Side-chain edits in a nanobody against a KTSC domain-containing protein

The target is a KTSC domain-containing protein, or possibly one domain of it. Its site combines a helix, several strands and a loop, and is rich in aromatic and aliphatic side chains.

Target sequence: MTLYEFNALDEMEQAEAVWDSVFIADREDSEHNILLYQRDAFYIEVYYHKEYNVIRRFRSFSSTEQLNPYLEKMKLKNKF

Starting nanobody (VHH) sequence: EVQLVESGGGLVQAGGSLRLSCVASGIRLRLYNMAWYRQPPGNERDWVATIWLDIIKYADSVKGRFTVSRDNAKNTLYLQMNSLEPEDTATYYCWDKRSNIWGQGTLVTVSS

Computed backbone of the complex, before any changes:
């Protein structure tokens, strides 16, 4: 599946694509738990609201710049 | 370490109800893909239901009869089983997809 094909899916289809994807890491902001998955050659973030326990959105990307918040967390886990 | 402990199984008459519990430690159930499976006597494990975030899916054989829920404060996953049939007789397991850890199982026997 390409990033383009994923972005053309509806929300339930996107959820099913993430369902089969590989969990990489999580982070959070003030309102959300943000879960990072990898599918094929791209990444998917799932924004899950901390208080209401609902998926707010999916954010997909292929750029490695968008991984920076997770890479900093990995460096702190003594990977270097 | 991840540990899953099922409970609530027992003997019940057909048409009856049971609620199973899966208490987790070492993992936050709220965020991860969790499932119920069952193994009928002499058969392979069959998928029953999955919960991931706010998404829940059921096997066709249990839709409308079984309900998955969780209590995030107790880190406990539930399976409410209604309108039980003899073919629901099985050992029920909870499963964490990320760690690939299974519980020990809880036996449900449905008599006619």
């Amino acid at each position: 599946m390409t990033l383009y094909e994923f972005n053309a899916l509806d929300e339930m289809e996107q959820a099913e694509a993430v369902w089969d994807s590989v969990f990489i890491a999580d982070r959070e902001d003030s309102e959300h738990n943000i879960l990072l998955y990898q599918r094929d050659a791209f990444y998917i973030e799932v924004y899950y609201h901390k208080e209401y326990n609902v998926i707010r959105r999916f954010r997909s990307f292929s750029s490695t710049e968008q991984l920076n918040p997770y890479l900093e967390k990995m460096k702190l886990k003594n990977k270097f | 370490e991840v540990q899953l402990v099922e409970s609530g199984g027992g003997l019940v008459q057909a048409g009856g109800s049971l609620r199973l519990s899966c208490v987790a430690s070492g993992i936050r159930l709220r965020l991860y893909n969790m499932a119920w499976y069952r193994q009928p006597p002499g058969n392979e494990r069959d998928w029953v239901a999955t919960i991931w975030l706010d998404i829940i899916k059921y096997a066709d054989s249990v839709k409308g009869r079984f309900t998955v829920s969780r209590d995030n404060a107790k880190n406990t996953l539930y399976l409410q089983m209604n309108s039980l049939e003899p073919e629901d007789t099985a050992t029920y397991y909870c499963w964490d997809k990320r760690s690939n850890i299974w519980g020990q199982g809880t036996l449900v026997t449905v008599s006619s």

Numbering is sequential along each chain and follows no antibody scheme. The nanobody meets the site through all three binding loops, CDR1, CDR2 and CDR3. No experiments stand behind the structures or binding outcomes here; both are computed predictions. Every edit is in the binder, and each variant is built on and compared with the current lead, initially the starting design.

1. D54N/R98Y changes binder Asp54 in CDR2, which contacts target Tyr48, Val54 and Ile55 and hydrogen-bonds to the Ile55 backbone, and binder Arg98 in CDR3, which rests on target Phe23. The variant behaves as an improved binder in the prediction and becomes the current lead. Asn54 keeps only target Tyr48, while Tyr98 keeps Phe23 and hydrogen-bonds to target Tyr37. That bond may outweigh the lost contacts, including those of binder Tyr32, but neither edit is isolated.

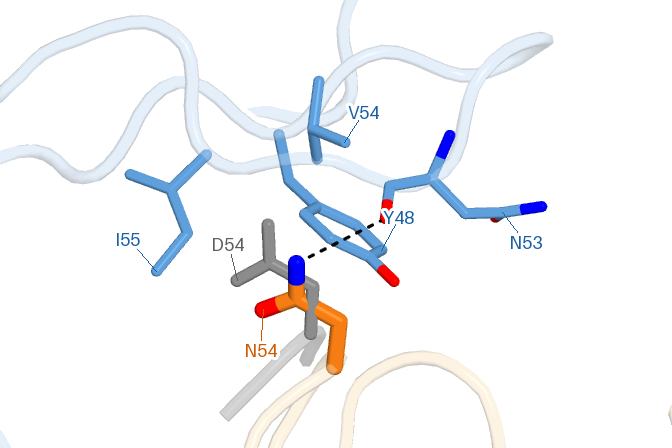
D54N beside target Tyr48, Asn53, Val54 and Ile55, with the old side chain gray, the new one orange and target residues blue. These views use one predicted model apiece and draw its polar contacts as dashes; the description keeps to bonds found in a majority of the models.

2. N33W enlarges binder Asn33 in CDR1, which only grazes target Trp19. The prediction flags a possible affinity loss, and the edit is dropped. Trp33 lies against Trp19, and binder Trp52 gains target Ile55, so the contacts do not explain the decline.

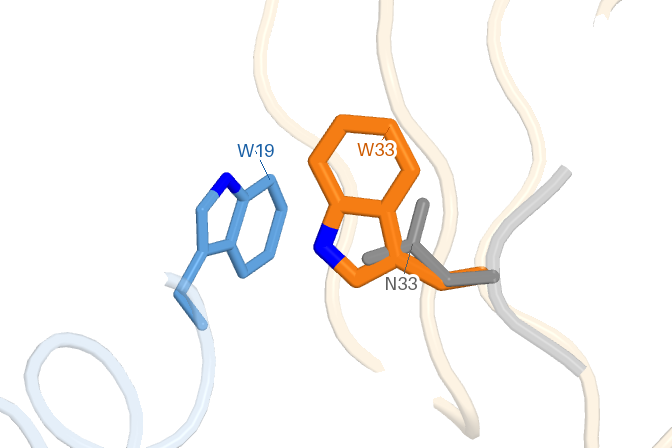
N33W beside target Trp19.

3. R30H/N33F/W52M/Y98M spans all three loops. Binder Arg30 hydrogen-bonds to target Asn33, Asn53 and the backbone of His49 and Lys50, while binder Asn33 brushes target Trp19. Binder Trp52 meets target Ala15, Val18 and Trp19 and, like Tyr98, bonds to target Tyr37. With these edits, predicted binding goes down sharply. No reliable binding geometry emerges; removing two aromatic rings and their hydrogen bonds is a plausible cause.

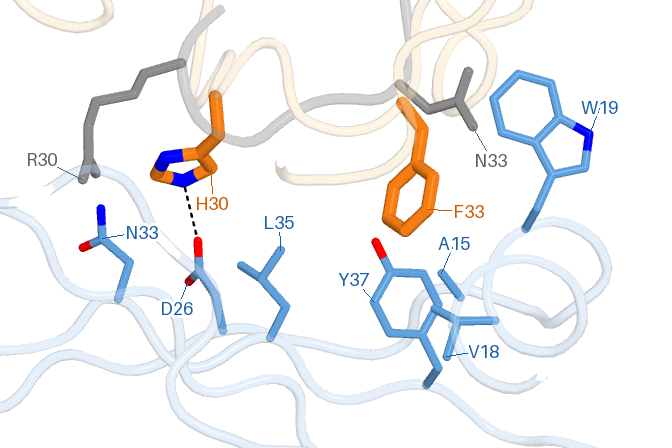
R30H and N33F, with target residues including Trp19, Asp26, Asn33 and Tyr37.

4. L53P replaces binder Leu53 in CDR2, which sits among target Leu35, Tyr48 and Ile55. With proline, the binder is expected to bind far less tightly. Its position on the target becomes uncertain. Proline probably fills this hydrophobic patch poorly and may also distort the loop.

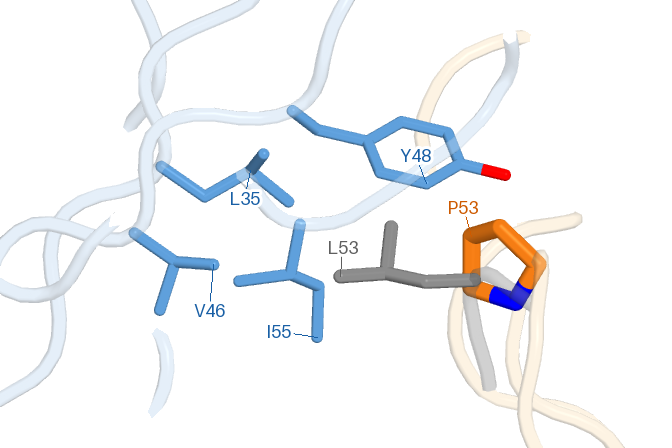
L53P laid onto the earlier design's pose, with target Leu35, Val46, Tyr48 and Ile55.

5. L53A trims the same leucine to a methyl group facing target Leu35, Tyr48 and Ile55. The edit strongly destabilizes the modelled complex. Again no dependable placement results. Because alanine lacks proline's backbone constraint, the missing leucine side chain is the likelier shared cause.

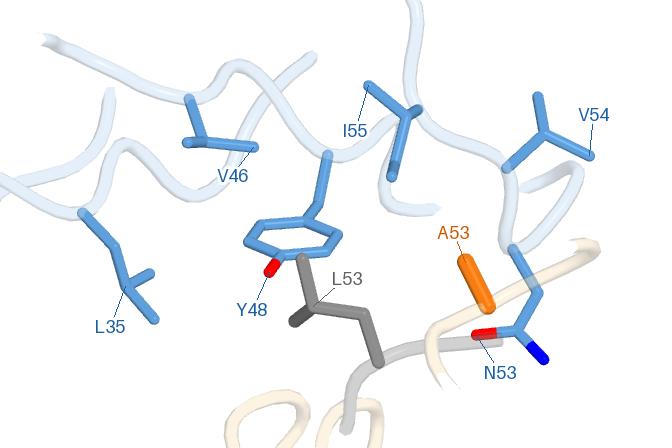
L53A with target residues including Leu35, Val46, Tyr48 and Ile55.

6. Y98F removes the hydroxyl of binder Tyr98, which contacts target Phe23 and hydrogen-bonds to target Tyr37. The variant is predicted to behave as a compromised binder. Phe98 retains Phe23 but loses Tyr37 altogether, suggesting that a ring at this position benefits from a polar tip.

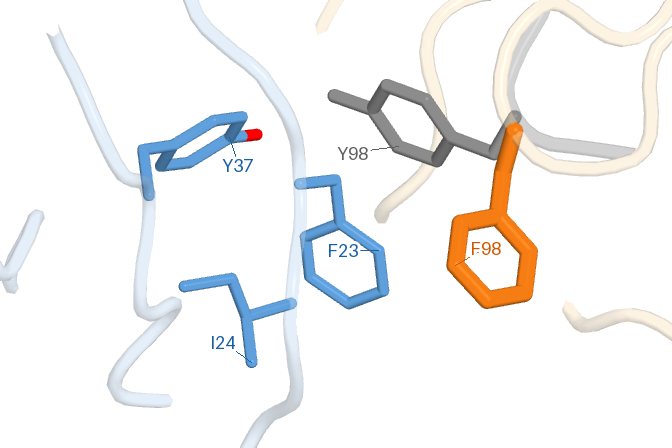
Y98F beside target Phe23, Ile24 and Tyr37.

7. L53V puts a shorter branched residue where binder Leu53 meets target Leu35, Tyr48 and Ile55. The prediction flags a possible large affinity loss. The binder has no well-defined placement. Valine branches next to the backbone and probably cannot reach as far into the patch.

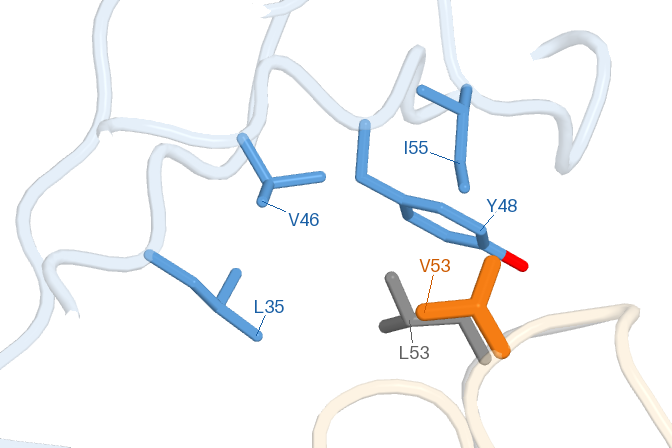
L53V facing target Leu35, Val46, Tyr48 and Ile55.

8. R30N/N33L/K97R/Y98R alters binder Arg30, with its hydrogen-bond network; binder Asn33, at the edge of target Trp19; Lys97, bonded to that tryptophan's backbone; and Tyr98, on target Phe23 and Tyr37. The binder is expected to bind about as tightly, so the current lead stands. The Arg30 network and the bond from position 98 to Tyr37 disappear, while Arg97 keeps the backbone bond. Binder Leu33 now engages Trp19, and binder Tyr32 regains target Phe23 and Asp26, so gains may offset losses.

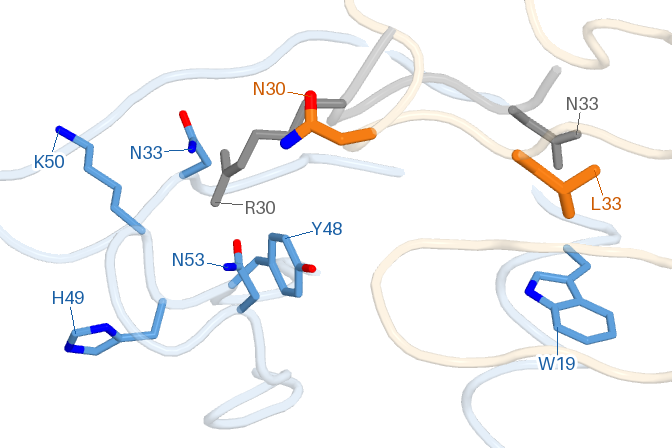
R30N and N33L, with target residues including Trp19, Asn33, Tyr48 and Asn53.

9. Y32F/N33M/L53D/K57V changes binder Tyr32 and Asn33, which skim target Phe23 and Trp19 respectively, Leu53 in its hydrophobic patch, and Lys57, which lies on Trp19 and forms a salt bridge with target Glu16. The computed outcome is a strongly destabilized complex. New contacts cannot be assigned reliably. A carboxylate in the leucine's nonpolar site is a likely cost, and the missing salt bridge may add to it.

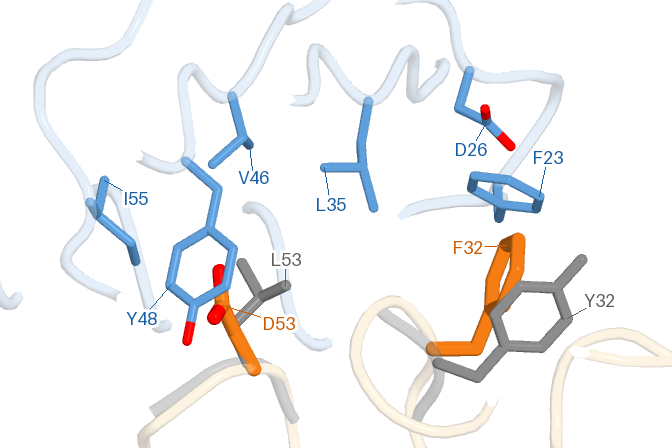
L53D and Y32F laid onto the earlier design's pose, with target residues including Phe23, Leu35, Tyr48 and Ile55.

10. L53I exchanges binder Leu53, against target Leu35, Tyr48 and Ile55, for its isomer. The variant behaves as a severely compromised binder in the prediction. No convincing bound arrangement is found. Since size and hydrophobicity are nearly unchanged, the position of the side-chain branch appears to matter.

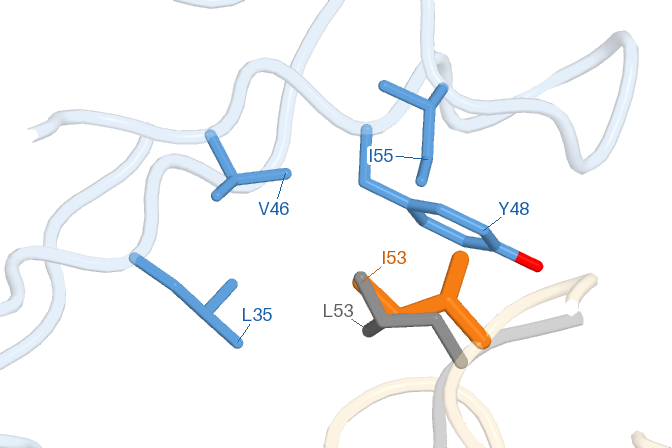
L53I facing target Leu35, Val46, Tyr48 and Ile55.

11. N33L/W52Y/L53I/N54D edits binder Asn33, near target Trp19, and three CDR2 residues: Trp52 on the target's helix and Tyr37, Leu53 in its patch, and Asn54 on target Tyr48. The prediction flags a possible large drop in affinity. The binder shifts: Tyr52 still bonds to Tyr37 but loses target Ala15, Ile53 misses target Leu35, and binder Arg28 loses a salt bridge to target Asp26. L53I, damaging alone, could account for much of this.

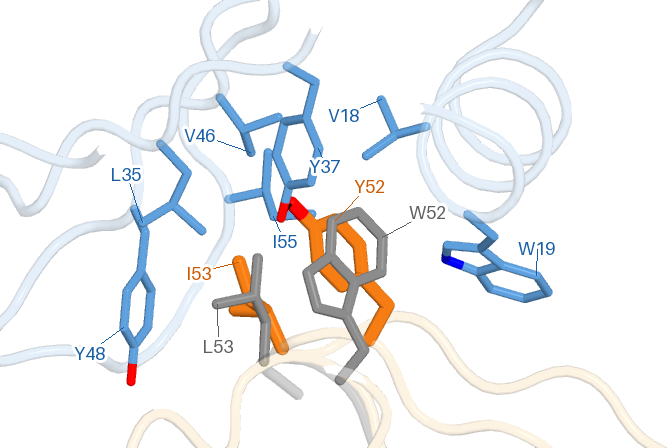
W52Y and L53I, with target residues including Trp19, Leu35, Tyr37 and Tyr48.

12. N54Y places an aromatic ring at binder Asn54, which contacts only target Tyr48. With this edit, predicted binding stays about level, and the current lead is retained. Tyr54 trades Tyr48 for target Asn53, Val54 and Ile55, suggesting that this target loop accommodates bulk without rewarding it.

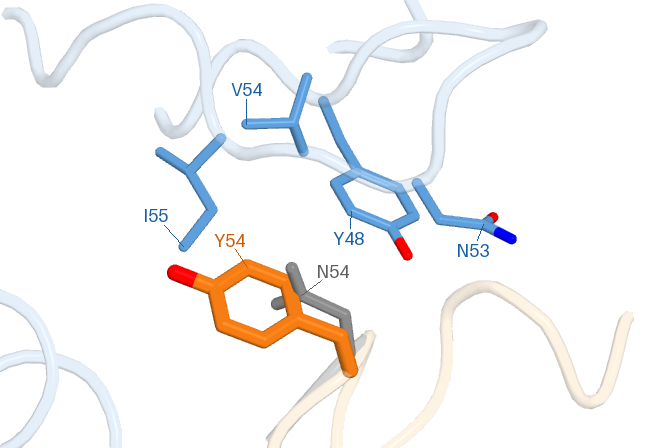
N54Y beside target Tyr48, Asn53, Val54 and Ile55.

13. R30S shortens binder Arg30, which lies along target Tyr48 and bonds to target Asn33, Asn53 and the backbone of His49 and Lys50. The binder is expected to bind about as tightly, and the edit is not kept. Ser30 makes no persistent contact, but binder Arg28 picks up a bond to target Asn33. The network may be partly replaceable, or worth little in competition with water.

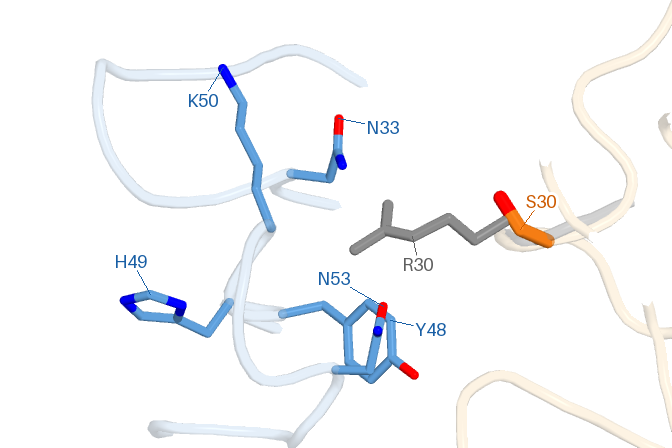
R30S with target Asn33, Tyr48, His49, Lys50 and Asn53.

14. T50G/L53V shrinks two binder CDR2 residues, Thr50 on target Trp19 and Leu53 on target Leu35, Tyr48 and Ile55. The pair strongly destabilizes the predicted complex. Gly50 scarcely reaches Trp19, and Val53 keeps Tyr48 and Ile55 but misses Leu35. This fits the idea that valine is too short, although any separate cost of glycine is unresolved.

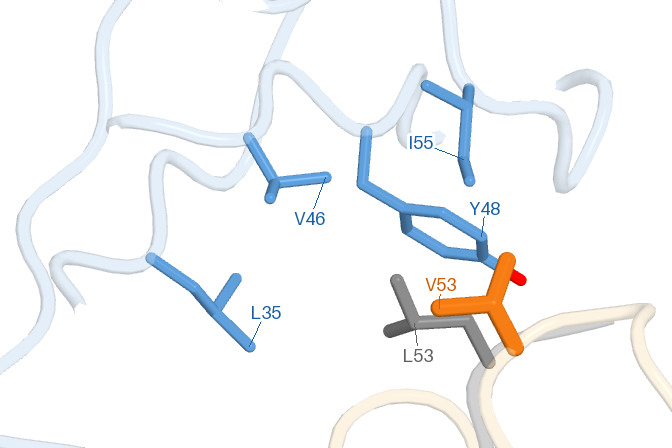
L53V with target Leu35, Val46, Tyr48 and Ile55.

15. N33W/M34I/T50M/Y98R changes binder Asn33 and Thr50, respectively in marginal and direct contact with target Trp19; Met34, which has no persistent target contact; and Tyr98, on target Phe23 and Tyr37. The variant is predicted to behave as an improved binder and becomes the current lead. Trp33 and Met50 both lie against Trp19, Ile34 stays off the interface, and Arg98 keeps only Phe23. Binder Trp52, Asn54 and Ile55 gain target Ile55, Val54 and Met12, respectively. Fuller burial of Trp19 may help, but N33W alone is unfavorable, so any benefit from it seems to depend on the accompanying edits.

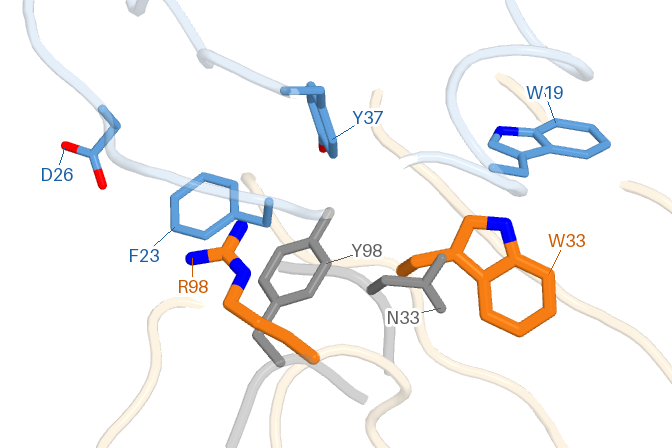
Y98R and N33W, with target Trp19, Phe23, Asp26 and Tyr37.

16. L31F/N54D/I55V/K57W alters binder Leu31, on target Asn33 and Tyr48; binder Asn54, on target Tyr48 and Val54; binder Ile55, on target Met12, Trp19 and Ile55; and binder Lys57, paired with target Glu16. With these edits, predicted binding falls steeply. The bound arrangement is uncertain. Loss of the salt bridge and crowding by two new rings are plausible causes that cannot be separated.

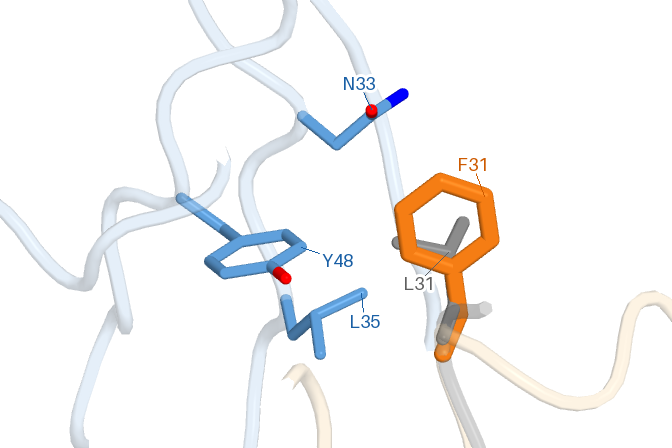
L31F laid onto the earlier design's pose, with target Asn33, Leu35 and Tyr48.

17. R30G/W33N/W52F/N54D changes the binder's hydrogen-bonding Arg30, Trp33 on target Trp19, Asn54 on target Tyr48 and Val54, and Trp52, which spans target Ala15, Val18, Trp19, Tyr37, Val46 and Ile55. The binder is expected to bind far less tightly. It cannot be placed reliably. W52F is a reasonable suspect, though not isolated, because phenylalanine is smaller and cannot hydrogen-bond to Tyr37.

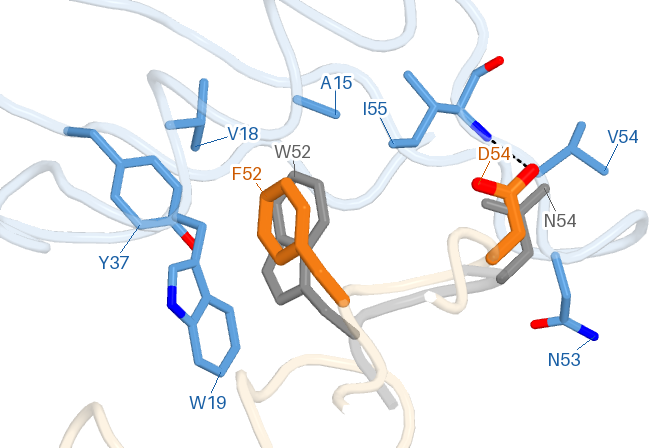
W52F and N54D, with target residues including Val18, Trp19, Tyr37 and Val54.

18. Y32R puts a positive charge at binder Tyr32 in CDR1, which has no lasting target contact in the current lead. The edit stabilizes the predicted complex, and the variant becomes the current lead. Arg32 has no lasting contact either, so direct contacts do not explain the gain. Longer-range attraction to acidic residues such as target Asp26 is one possibility.

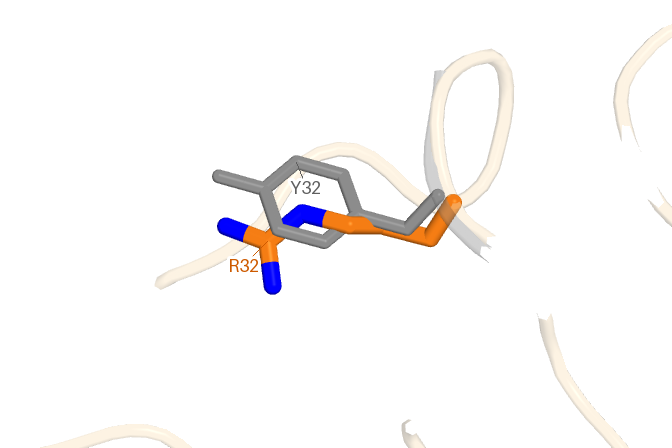
Y32R, with no target residue close enough to be drawn.

19. R30G/W33S/M50T/N54D replaces binder Arg30, with its hydrogen bonds; Trp33 and Met50, both on target Trp19; and Asn54, on target Tyr48 and Val54. The variant behaves as a compromised binder in the prediction and is set aside. Gly30 merely grazes Tyr48, Ser33 leaves Trp19 while Thr50 retains it, and binder Ile55 loses target Met12. Asp54 regains its bond to the target Ile55 backbone, which apparently does not make up for losses such as the thinner cover over Trp19.

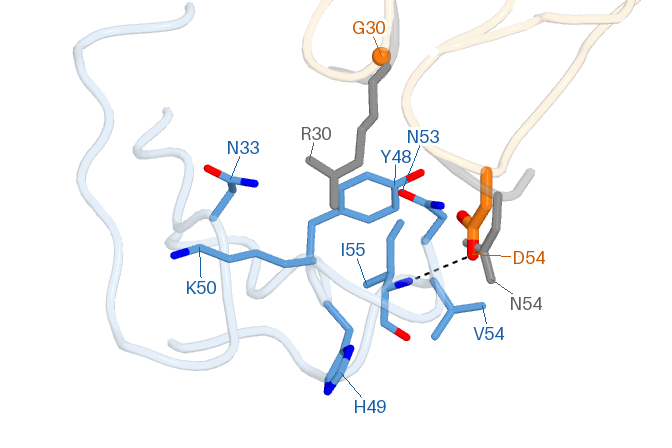
N54D and R30G, with target residues including Asn33, Tyr48, Val54 and Ile55.

The best design overall is variant 18, which carries Y32R/N33W/M34I/T50M/D54N relative to the start, with position 98 returned to arginine. It is predicted to bind far better than the starting design, and its interface is modelled with confidence.

Final sequence: EVQLVESGGGLVQAGGSLRLSCVASGIRLRLRWIAWYRQPPGNERDWVAMIWLNIIKYADSVKGRFTVSRDNAKNTLYLQMNSLEPEDTATYYCWDKRSNIWGQGTLVTVSS

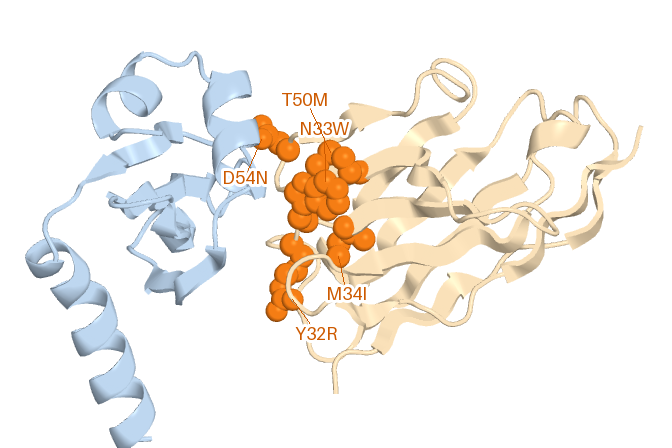
The whole final complex, with the target pale blue, the binder pale orange and side chains that differ from the start as orange spheres.

The predictions favor a hydrophobic core built on CDR2. The clearest requirement is leucine at binder position 53, against target Leu35, Tyr48 and Ile55. Beside it, binder Trp52 bridges the target's helix and strands and bonds to target Tyr37. Every variant replacing it fares far worse, though always with other edits present.

Around target Trp19, the predictions favor binder Trp33 and Met50, introduced together with Ile34 and Arg98. The best design also retains binder Leu31 on target Tyr48, binder Ile55 on the helix, the Lys57 salt bridge to target Glu16 and the Lys97 bond to the Trp19 backbone, none of them tested alone. At the binder's periphery, arginine is preferred to tyrosine at 32, position 30 tolerates serine, and 54 accepts asparagine or tyrosine. Position 98 appears to suit a large, polar-tipped side chain on target Phe23.

The predictions argue most strongly against replacing binder Leu53, even with isoleucine or valine. More tentatively, they disfavor a smaller residue at 52, loss of the lysine at 57 and aspartate at 54. Added contacts alone do not reliably improve predicted binding to this target.